# Designing a minibinder against a HEPN domain-containing protein

The target is a HEPN domain-containing protein from Actinomycetes.

Target sequence: MKSDLDASYDRYKSGLSTVDIPLQEDLHKYMCIRLSGYLEQLLFEAVCGFINSVSGGPAKNFALSYFRRAPNLTPEALRDLVARFGEPWASELANFLDVDQRGNSLGNLMAVRNKVAHGQGYRGGQLNVATYKKLVDDLHSWVVQRMLA

Starting minibinder: SLLRARLARLTLAEAEELFRFVLRNFAQDPGERGALEYLMENIFSRAEGGEVSPADVARALAFIIEDLASVYGKSDSAERIERYLERILRRR

Predicted complex (target, then binder):
């Protein structure tokens, strides 16, 4: 899953110079859609994987019934989700989102997908996609170390 | 790639048909699919308006379709895409 995303990002970078600038803008939007979708899938699968690893029987089935689909992942939604697992994760996530403006970057990334879906303008370029990819890499590591370790 | 060469043979309408097939079979999240549909309509509009060359459009579409197939598709999914593409090409 993450390796597929990394390969996608590498292909995106390699392909940008092969098309005219208006289509480069479209490829930036495409990558933002892919990045936001990965984060939602990552969180969904990590939470389900964690529940599967630490619970069983009727309790597992009950817990999993609440996670049938990935949530729309604003910074607030992520904080609320993680807070349901209590400490130390709630405090660790708050610190994580405060570093390098990750909370702002997450909010901006998720807004891009919504703007594209509603036909609204988006002006971000390759540097914005690179910032979002870094966010995805960092959140991936944060989640894997805690929920899938 | 072979897919890119075959996509270059399609009319714009045929490329749009193939892309909609790919989205319906591989982009399962409704929000993601909706955003991708709008993005592709914008790409086709640029081509119809003459803003970009047909060759550049073919390259961008090939990248997106190949990427979606590689990420969301399974081995039988790649065969389904090729089979559908062959059906489009045979209708000529």
């Amino acid at each position: 899953m993450k390796s597929d995303l990394d390969a996608s990002y590498d292909r995106y970078k390699s392909g940008l110079s092969t098309v005219d600038i208006p289509l480069q803008e479209d490829l930036h939007k495409y990558m933002c859609i892919r990045l936001s979708g990965y984060l939602e899938q990552l969180l969904f699968e990590a939470v389900c994987g964690f529940i599967n690893s630490v619970s069983g029987g009727p309790a597992k089935n009950f817990a999993l019934s609440y996670f049938r689909r990935a949530p729309n992942l604003t910074p607030e939604a992520l904080r609320d989700l993680v807070a349901r697992f209590g400490e130390p994760w709630a405090s660790e996530l708050a610190n994580f989102l405060d570093v390098d403006q990750r909370g702002n970057s997450l909010g901006n990334l998720m807004a891009v997908r919504n703007k594209v879906a509603h036909g609204q303008g988006y002006r971000g370029g390759q540097l914005n996609v690179a910032t979002y990819k870094k966010l995805v890499d960092d959140l991936h590591s944060w989640v894997v170390q805690r929920m899938l370790a | 790639s072979l897919l890119r060469a075959r996509l270059a043979r399609l009319t714009l309408a045929e490329a749009e048909e193939l892309f909609r097939f790919v989205l319906r079979n591989f982009a399962q999240d409704p929000g993601e699919r909706g955003a991708l549909e709008y993005l592709m309509e914008n790409i086709f509009s640029r081509a119809e308006g003459g803003e970009v060359s047909p060759a550049d459009v073919a390259r961008a579409l090939a990248f997106i379709i190949e990427d979606l197939a590689s990420v969301y598709g399974k081995s039988d999914s790649a065969e389904r895409i090729e089979r559908y593409l062959e059906r489009i090409l045979r209708r000529r």

Nothing here was tested at the bench: the structures and the effects on binding all come from computation.

## 1. V52I

The mutation V52I leaves predicted binding essentially unchanged. Val52 sits in a binder loop and rests against the target's Pro22 and Leu23, while the longer isoleucine touches only Leu23. Either branched hydrocarbon seems able to cover that leucine, and the starting design remains the running best.

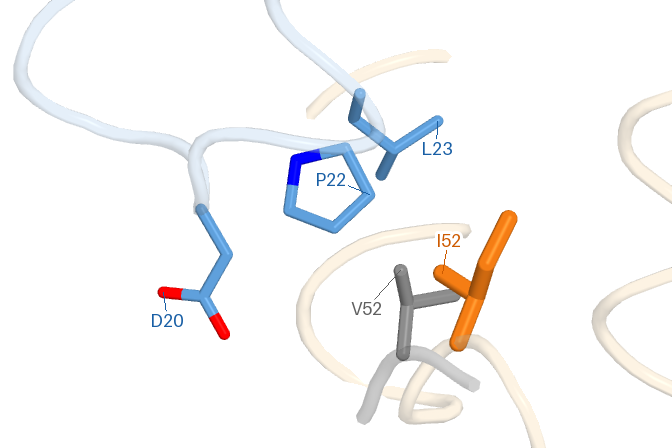
V52I near the target's Asp20, Pro22 and Leu23, with the old side chain in gray, the new one in orange and target residues in blue. In every panel, a dashed line is a polar contact in that particular model; the text follows the consensus of the predictions, so the two can differ.

## 2. D67N

D67N is predicted to impair binding severely. In binder helix 4, Asp67 hydrogen-bonds to the target's Ser8 and Tyr30 and forms salt bridges with its Arg11 and Arg34. With asparagine, the calculation cannot place the binder reliably. The amide is nearly the same size but neutral, which suggests that these arginines need a negative partner. Asp67 stays.

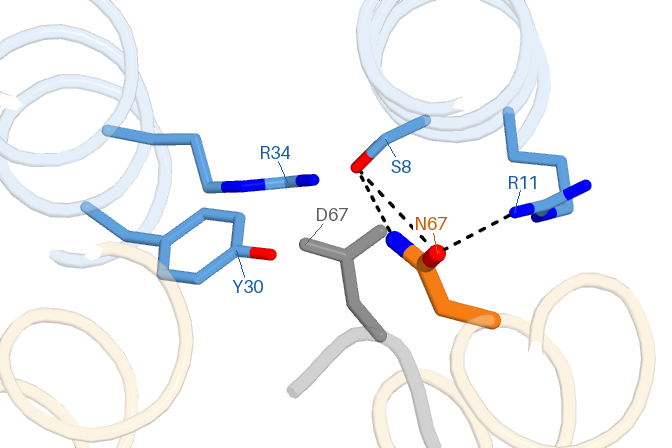
D67N with the target's Ser8, Arg11, Tyr30 and Arg34.

## 3. I43T

I43T comes out behind in the prediction. Ile43, in binder helix 3, lies against the target's Leu23 and Asp26. Threonine still reaches Leu23 and makes a hydrogen bond to Asp26, but it offers less nonpolar surface. The new bond probably fails to repay that loss, and isoleucine is retained.

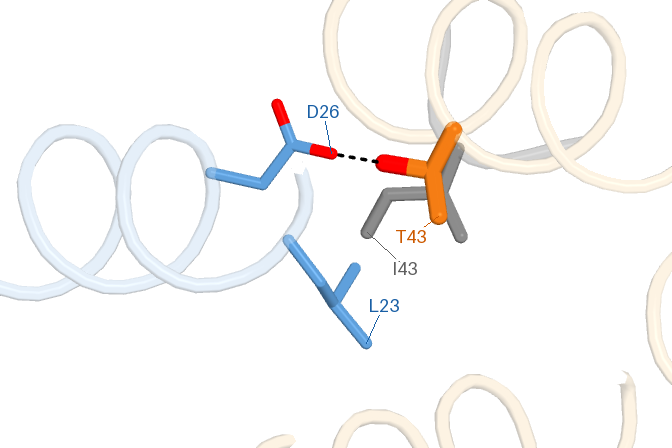
I43T beside the target's Leu23 and Asp26.

## 4. R59Q

The calculation is indifferent to R59Q. From binder helix 4, Arg59 donates a hydrogen bond to the backbone of the target's Thr18, whereas glutamine only grazes Thr18 and Val19. That bond appears to be worth little in this design. The running best keeps its arginine.

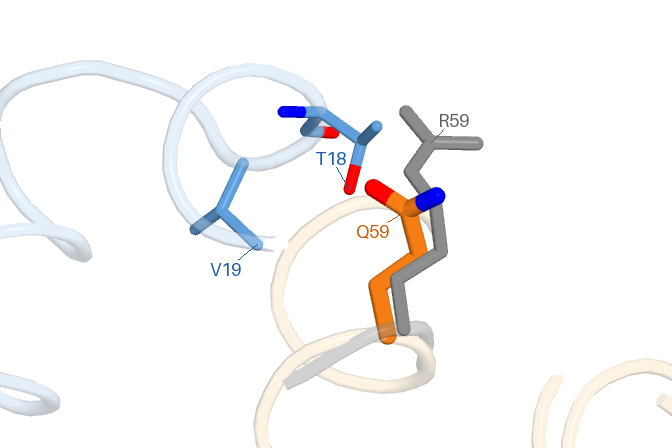
R59Q near the target's Thr18 and Val19.

## 5. E32P

With E32P, predicted binding stays about level. Glu32 of binder helix 3 only brushes the target's Ile33 and Arg34, and proline is similarly marginal against Ile33 and Arg113. Proline often disrupts a helix, but may be tolerated here because the position lies near the helix's start. It is not carried forward.

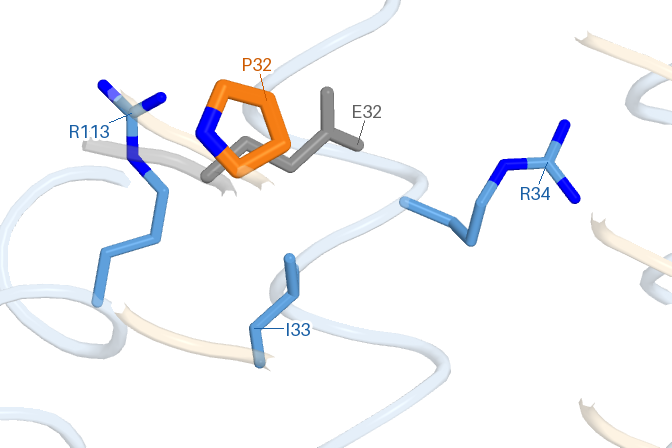
E32P with the target's Ile33, Arg34 and Arg113.

## 6. Y72V

Y72V makes no appreciable difference to the prediction. Neither tyrosine nor valine at this position in binder helix 4 holds a persistent contact with the target, so removing the ring has little to disturb at this stage. Tyr72 remains.

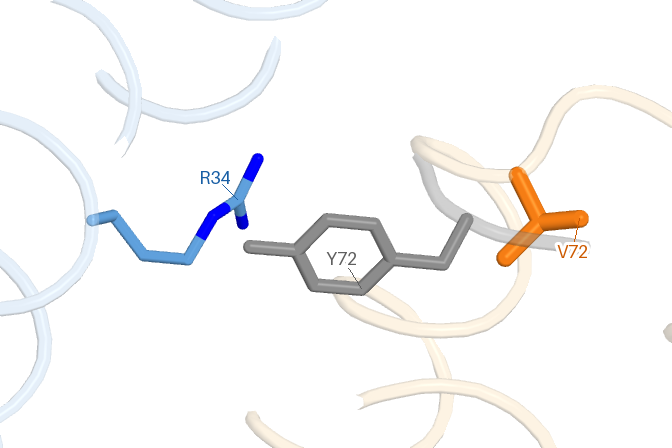
Y72V and the target's Arg34.

## 7. D56Q

D56Q is predicted to improve binding. Asp56, in binder helix 4, puts its negative charge close to the target's Asp20. Glutamine is neutral, lies against the target's Val19 and Asp20, and hydrogen-bonds to the Asp20 backbone. The likely benefit is relief of repulsion while keeping a polar group suited to this target loop. The variant becomes the running best.

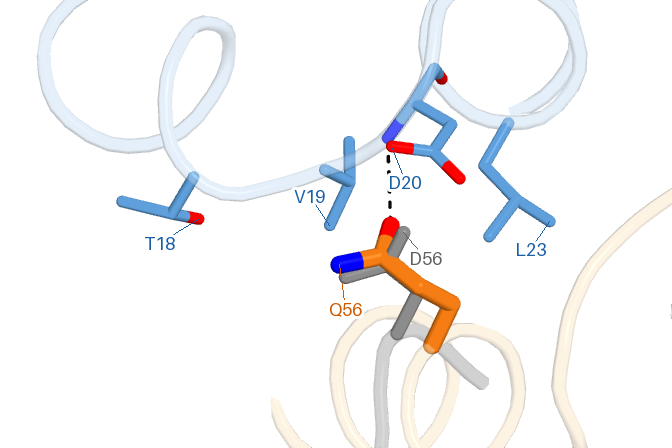
D56Q beside the target's Thr18, Val19, Asp20 and Leu23.

## 8. N42Q

N42Q comes out neither ahead nor behind in the prediction. Asn42 of binder helix 3 hydrogen-bonded to the target's Asp26 in the starting design, but has no lasting contact in the running best. The longer glutamine just reaches the target's Lys29, apparently too lightly to matter, and is not adopted.

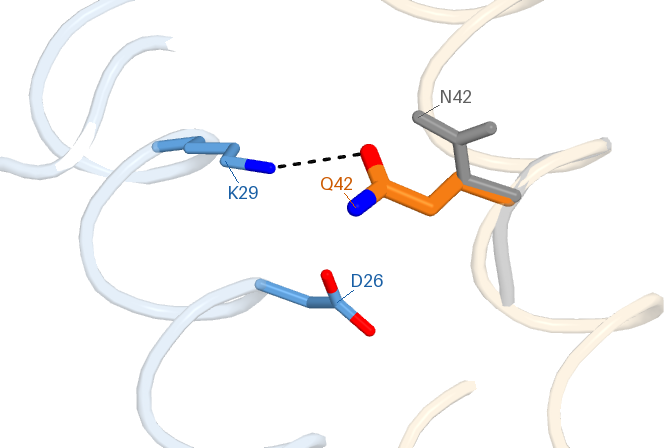
N42Q near the target's Asp26 and Lys29.

## 9. L39H

The calculation disfavors L39H. Leu39, in binder helix 3, nestles against the target's Asp26, Lys29 and Tyr30. Histidine gains a hydrogen bond to the Asp26 backbone and touches Ile33, but loses Tyr30. Charged residues have hydrocarbon stems too, and leucine probably fits those stems and the tyrosine ring better than a polar imidazole does. Leu39 is kept.

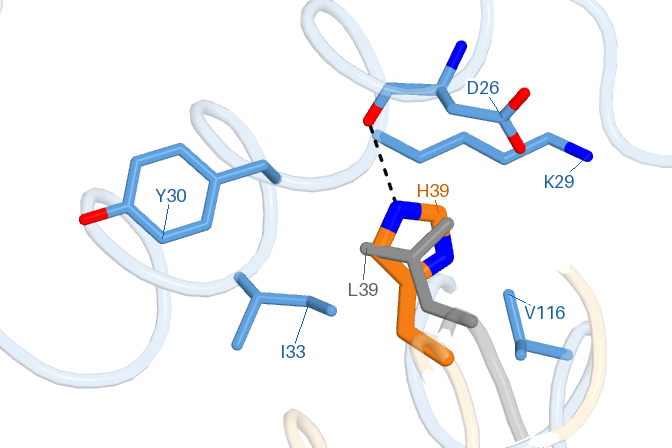
L39H among the target's Asp26, Lys29, Tyr30, Ile33 and Val116.

## 10. A60K

A60K falls far behind in the prediction. The small Ala60 of binder helix 4 faces the target's Leu23. Lysine touches more, reaching Val19, Leu23 and Leu27, but all of these target residues are hydrophobic. Crowding a long, charged side chain into that patch is the probable cost, so alanine stays.

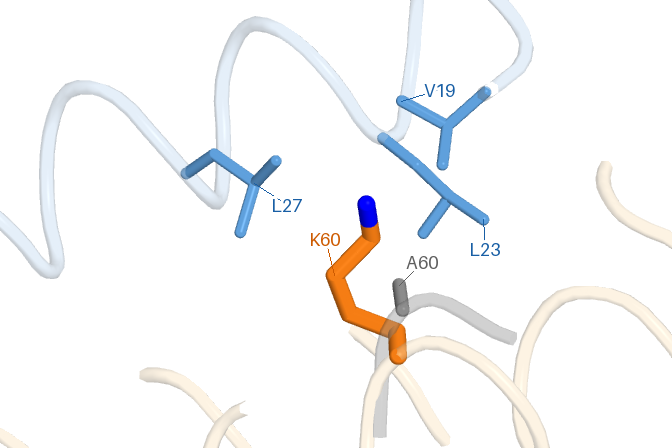
A60K against the target's Val19, Leu23 and Leu27.

## 11. V71A

V71A is favored by the calculation. Val71 in binder helix 4 presses on the target's Arg34, while alanine only skims Asp4, Ser8, Arg11 and Arg34. Elsewhere, the binder's Glu32 gains a salt bridge with Arg34, and its Arg4 a hydrogen bond to the target's Thr18. The smaller side chain may leave Arg34 more room to meet its acidic partners, and alanine also suits a helix better than valine. This is the new running best, carrying D56Q and V71A.

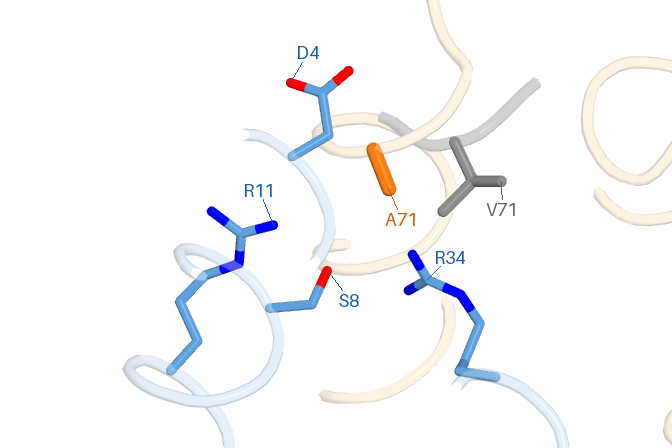
V71A with the target's Asp4, Ser8, Arg11 and Arg34.

## 12. S70H

S70H is predicted to impair binding. Ser70 of binder helix 4 makes only glancing contact with the target's Arg11, whereas histidine leans directly on it. The ring might hinder an arginine that pairs with the binder's Asp67, although the contacts do not establish this. Serine is retained.

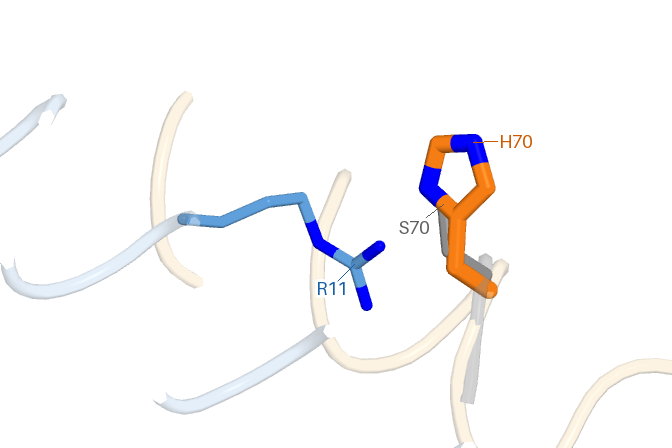
S70H beside the target's Arg11.

## 13. Q56D

The reversal Q56D is disfavored by the calculation. The binder's Gln56 rests against the target's Asp20. Aspartate here touches Val19, Asp20 and Leu23 and even hydrogen-bonds to the Asp20 backbone, but it brings like charges together again. The binder's Arg59 also loses a salt bridge it has by now formed with Asp20. Together with variant 7, this points to charge mattering more than extent of contact. Gln56 stays.

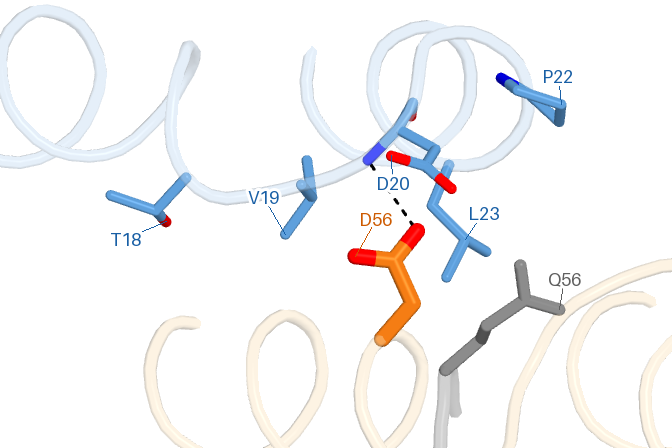
Q56D near the target's Thr18, Val19, Asp20, Pro22 and Leu23.

## 14. I64L

Predicted binding holds roughly steady with I64L. Ile64, in binder helix 4, contacts the target's Leu27 and Tyr30, and leucine keeps only Tyr30. An aliphatic side chain of the same size seems to serve about equally well. The running best is unchanged.

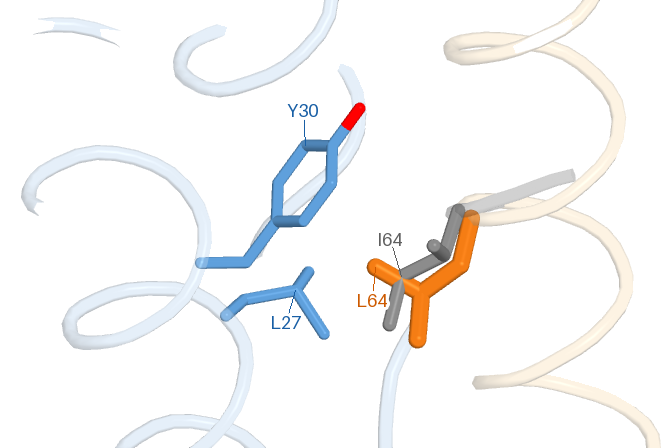
I64L against the target's Leu27 and Tyr30.

## 15. I64Y

I64Y comes out behind the running best in the prediction. Like the binder's Ile64, tyrosine touches the target's Leu27 and Tyr30, and it adds a hydrogen bond to the Leu27 backbone. Since leucine is tolerated, the difficulty is plausibly the bulk of the ring or its partly buried hydroxyl. Isoleucine remains.

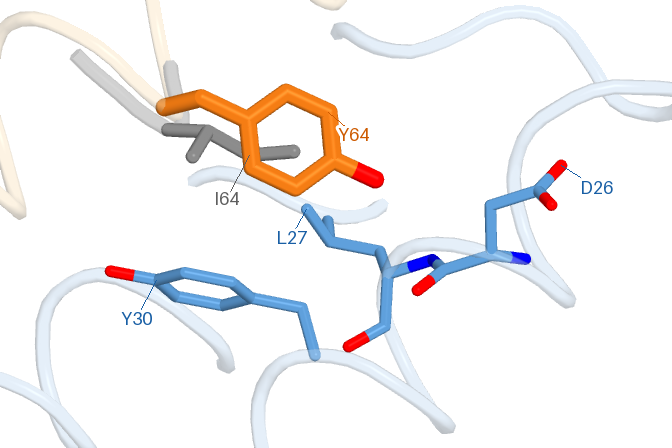
I64Y with the target's Asp26, Leu27 and Tyr30.

## 16. A35Q, Y38V and F63V

Together, A35Q, Y38V and F63V are predicted to improve binding. In binder helix 3, Gln35 keeps alanine's contacts with the target's Ile33 and Arg113 and extends to Ala117. Val38 touches only Ala117, where tyrosine also covered Val116. In helix 4, Phe63 spanned the target's Arg11, Tyr12, Leu27 and Tyr30, while valine sits against Gly15 and Leu27.

The binder's Leu39 also gains the target's Ile33, and its Ala60 gains Val19. Shedding the aromatic rings may let the helices settle more snugly, but no mutation is tested alone, so none can take the credit. All three enter the running best.

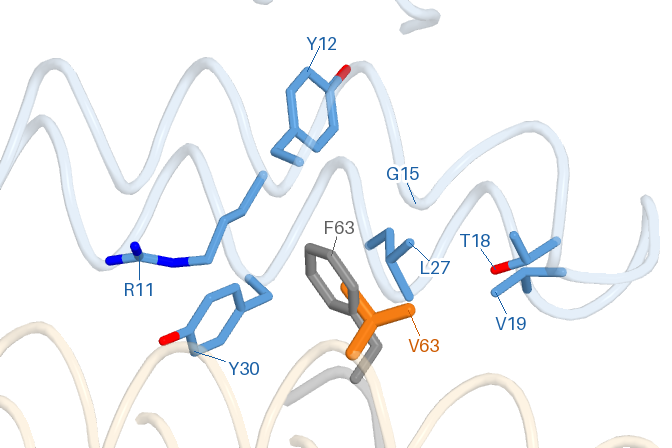
F63V with the target's Arg11, Tyr12, Gly15, Leu27 and Tyr30.

## 17. D67M

D67M is predicted to impair binding. Methionine at this helix 4 position lies against the target's Arg11, Tyr12, Tyr30 and Met31, and a backbone hydrogen bond links it to Ser8. Gone are aspartate's salt bridges to Arg11 and Arg34 and its hydrogen bond to Tyr30. Nonpolar contact may compensate in part, but as with asparagine, losing the charge appears costly. The binder keeps Asp67.

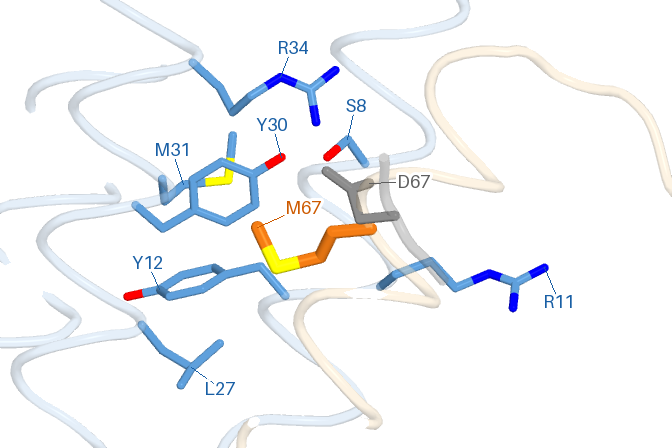
D67M among the target's Ser8, Arg11, Tyr12, Tyr30, Met31 and Arg34.

## 18. E32M, D67S and A71F

The combination of E32M, D67S and A71F is strongly disfavored by the calculation, which finds no dependable placement for the binder. In the running best, the binder's Glu32 and Asp67 both form salt bridges with the target's Arg34, and Ala71 lies lightly beside it. The variant removes both acids and introduces a large ring nearby. Earlier results make the loss of Asp67 a likely contributor, but the effects cannot be separated. None of these mutations is kept.

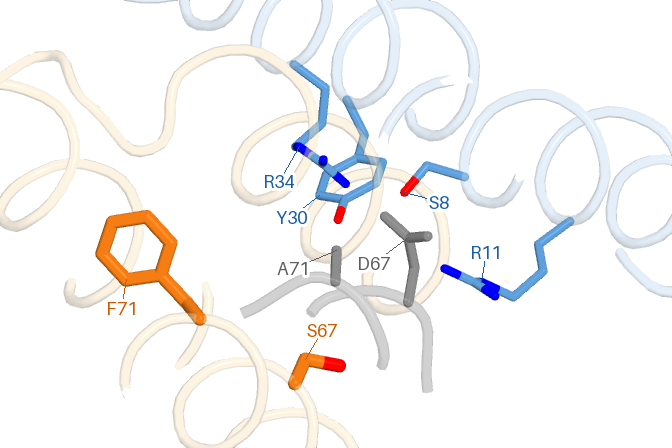
D67S and A71F, with the variant laid onto the earlier design's pose, beside the target's Ser8, Arg11, Tyr30 and Arg34.

## What this target wants from a binder

The best design overall is variant 16, which carries A35Q, Y38V, D56Q, F63V and V71A. It comes out far ahead of the starting design in the prediction, and its interface is modelled with confidence.

Final sequence: SLLRARLARLTLAEAEELFRFVLRNFAQDPGERGQLEVLMENIFSRAEGGEVSPAQVARALAVIIEDLASAYGKSDSAERIERYLERILRRR

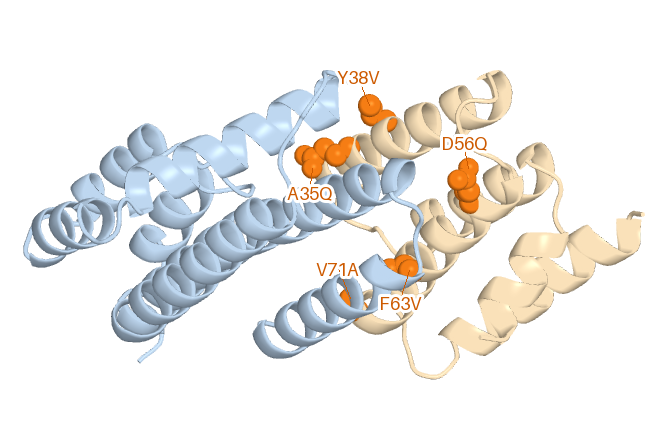
The whole final complex, with the target in pale blue, the binder in pale orange and the side chains that differ from the start as orange spheres.

Above all, the predictions favor aspartate at binder position 67, meeting the target's Ser8, Arg11, Tyr30 and Arg34. Its neighbors at 70 and 71 do best small, as serine and alanine. In the final model the binder's Glu32 and Tyr72 also engage Arg34, although both were replaceable before those contacts formed.

Along the target's Val19, Leu23, Leu27, Tyr30 and Ile33, the predictions favor aliphatic binder residues: leucine at 39, isoleucine at 43, alanine at 60, and isoleucine or leucine at 64. The binder's Leu36 and Leu68 also cover Tyr30, and its Arg46 pairs with the target's Asp26, but these positions are never varied. Near the target's Asp20, neutral glutamine is preferred to aspartate at binder position 56. The binder's Gln35, Val38 and Val63 are supported only as a set.

The changes to avoid, according to the calculation, are removing the charge at 67, placing an acid beside the target's Asp20, pushing lysine into the hydrophobic patch at 60, and adding bulky rings at 64 or 70. At 39, 43 and 64, trading a hydrocarbon side chain for one that makes a new hydrogen bond gives weaker predicted binding each time.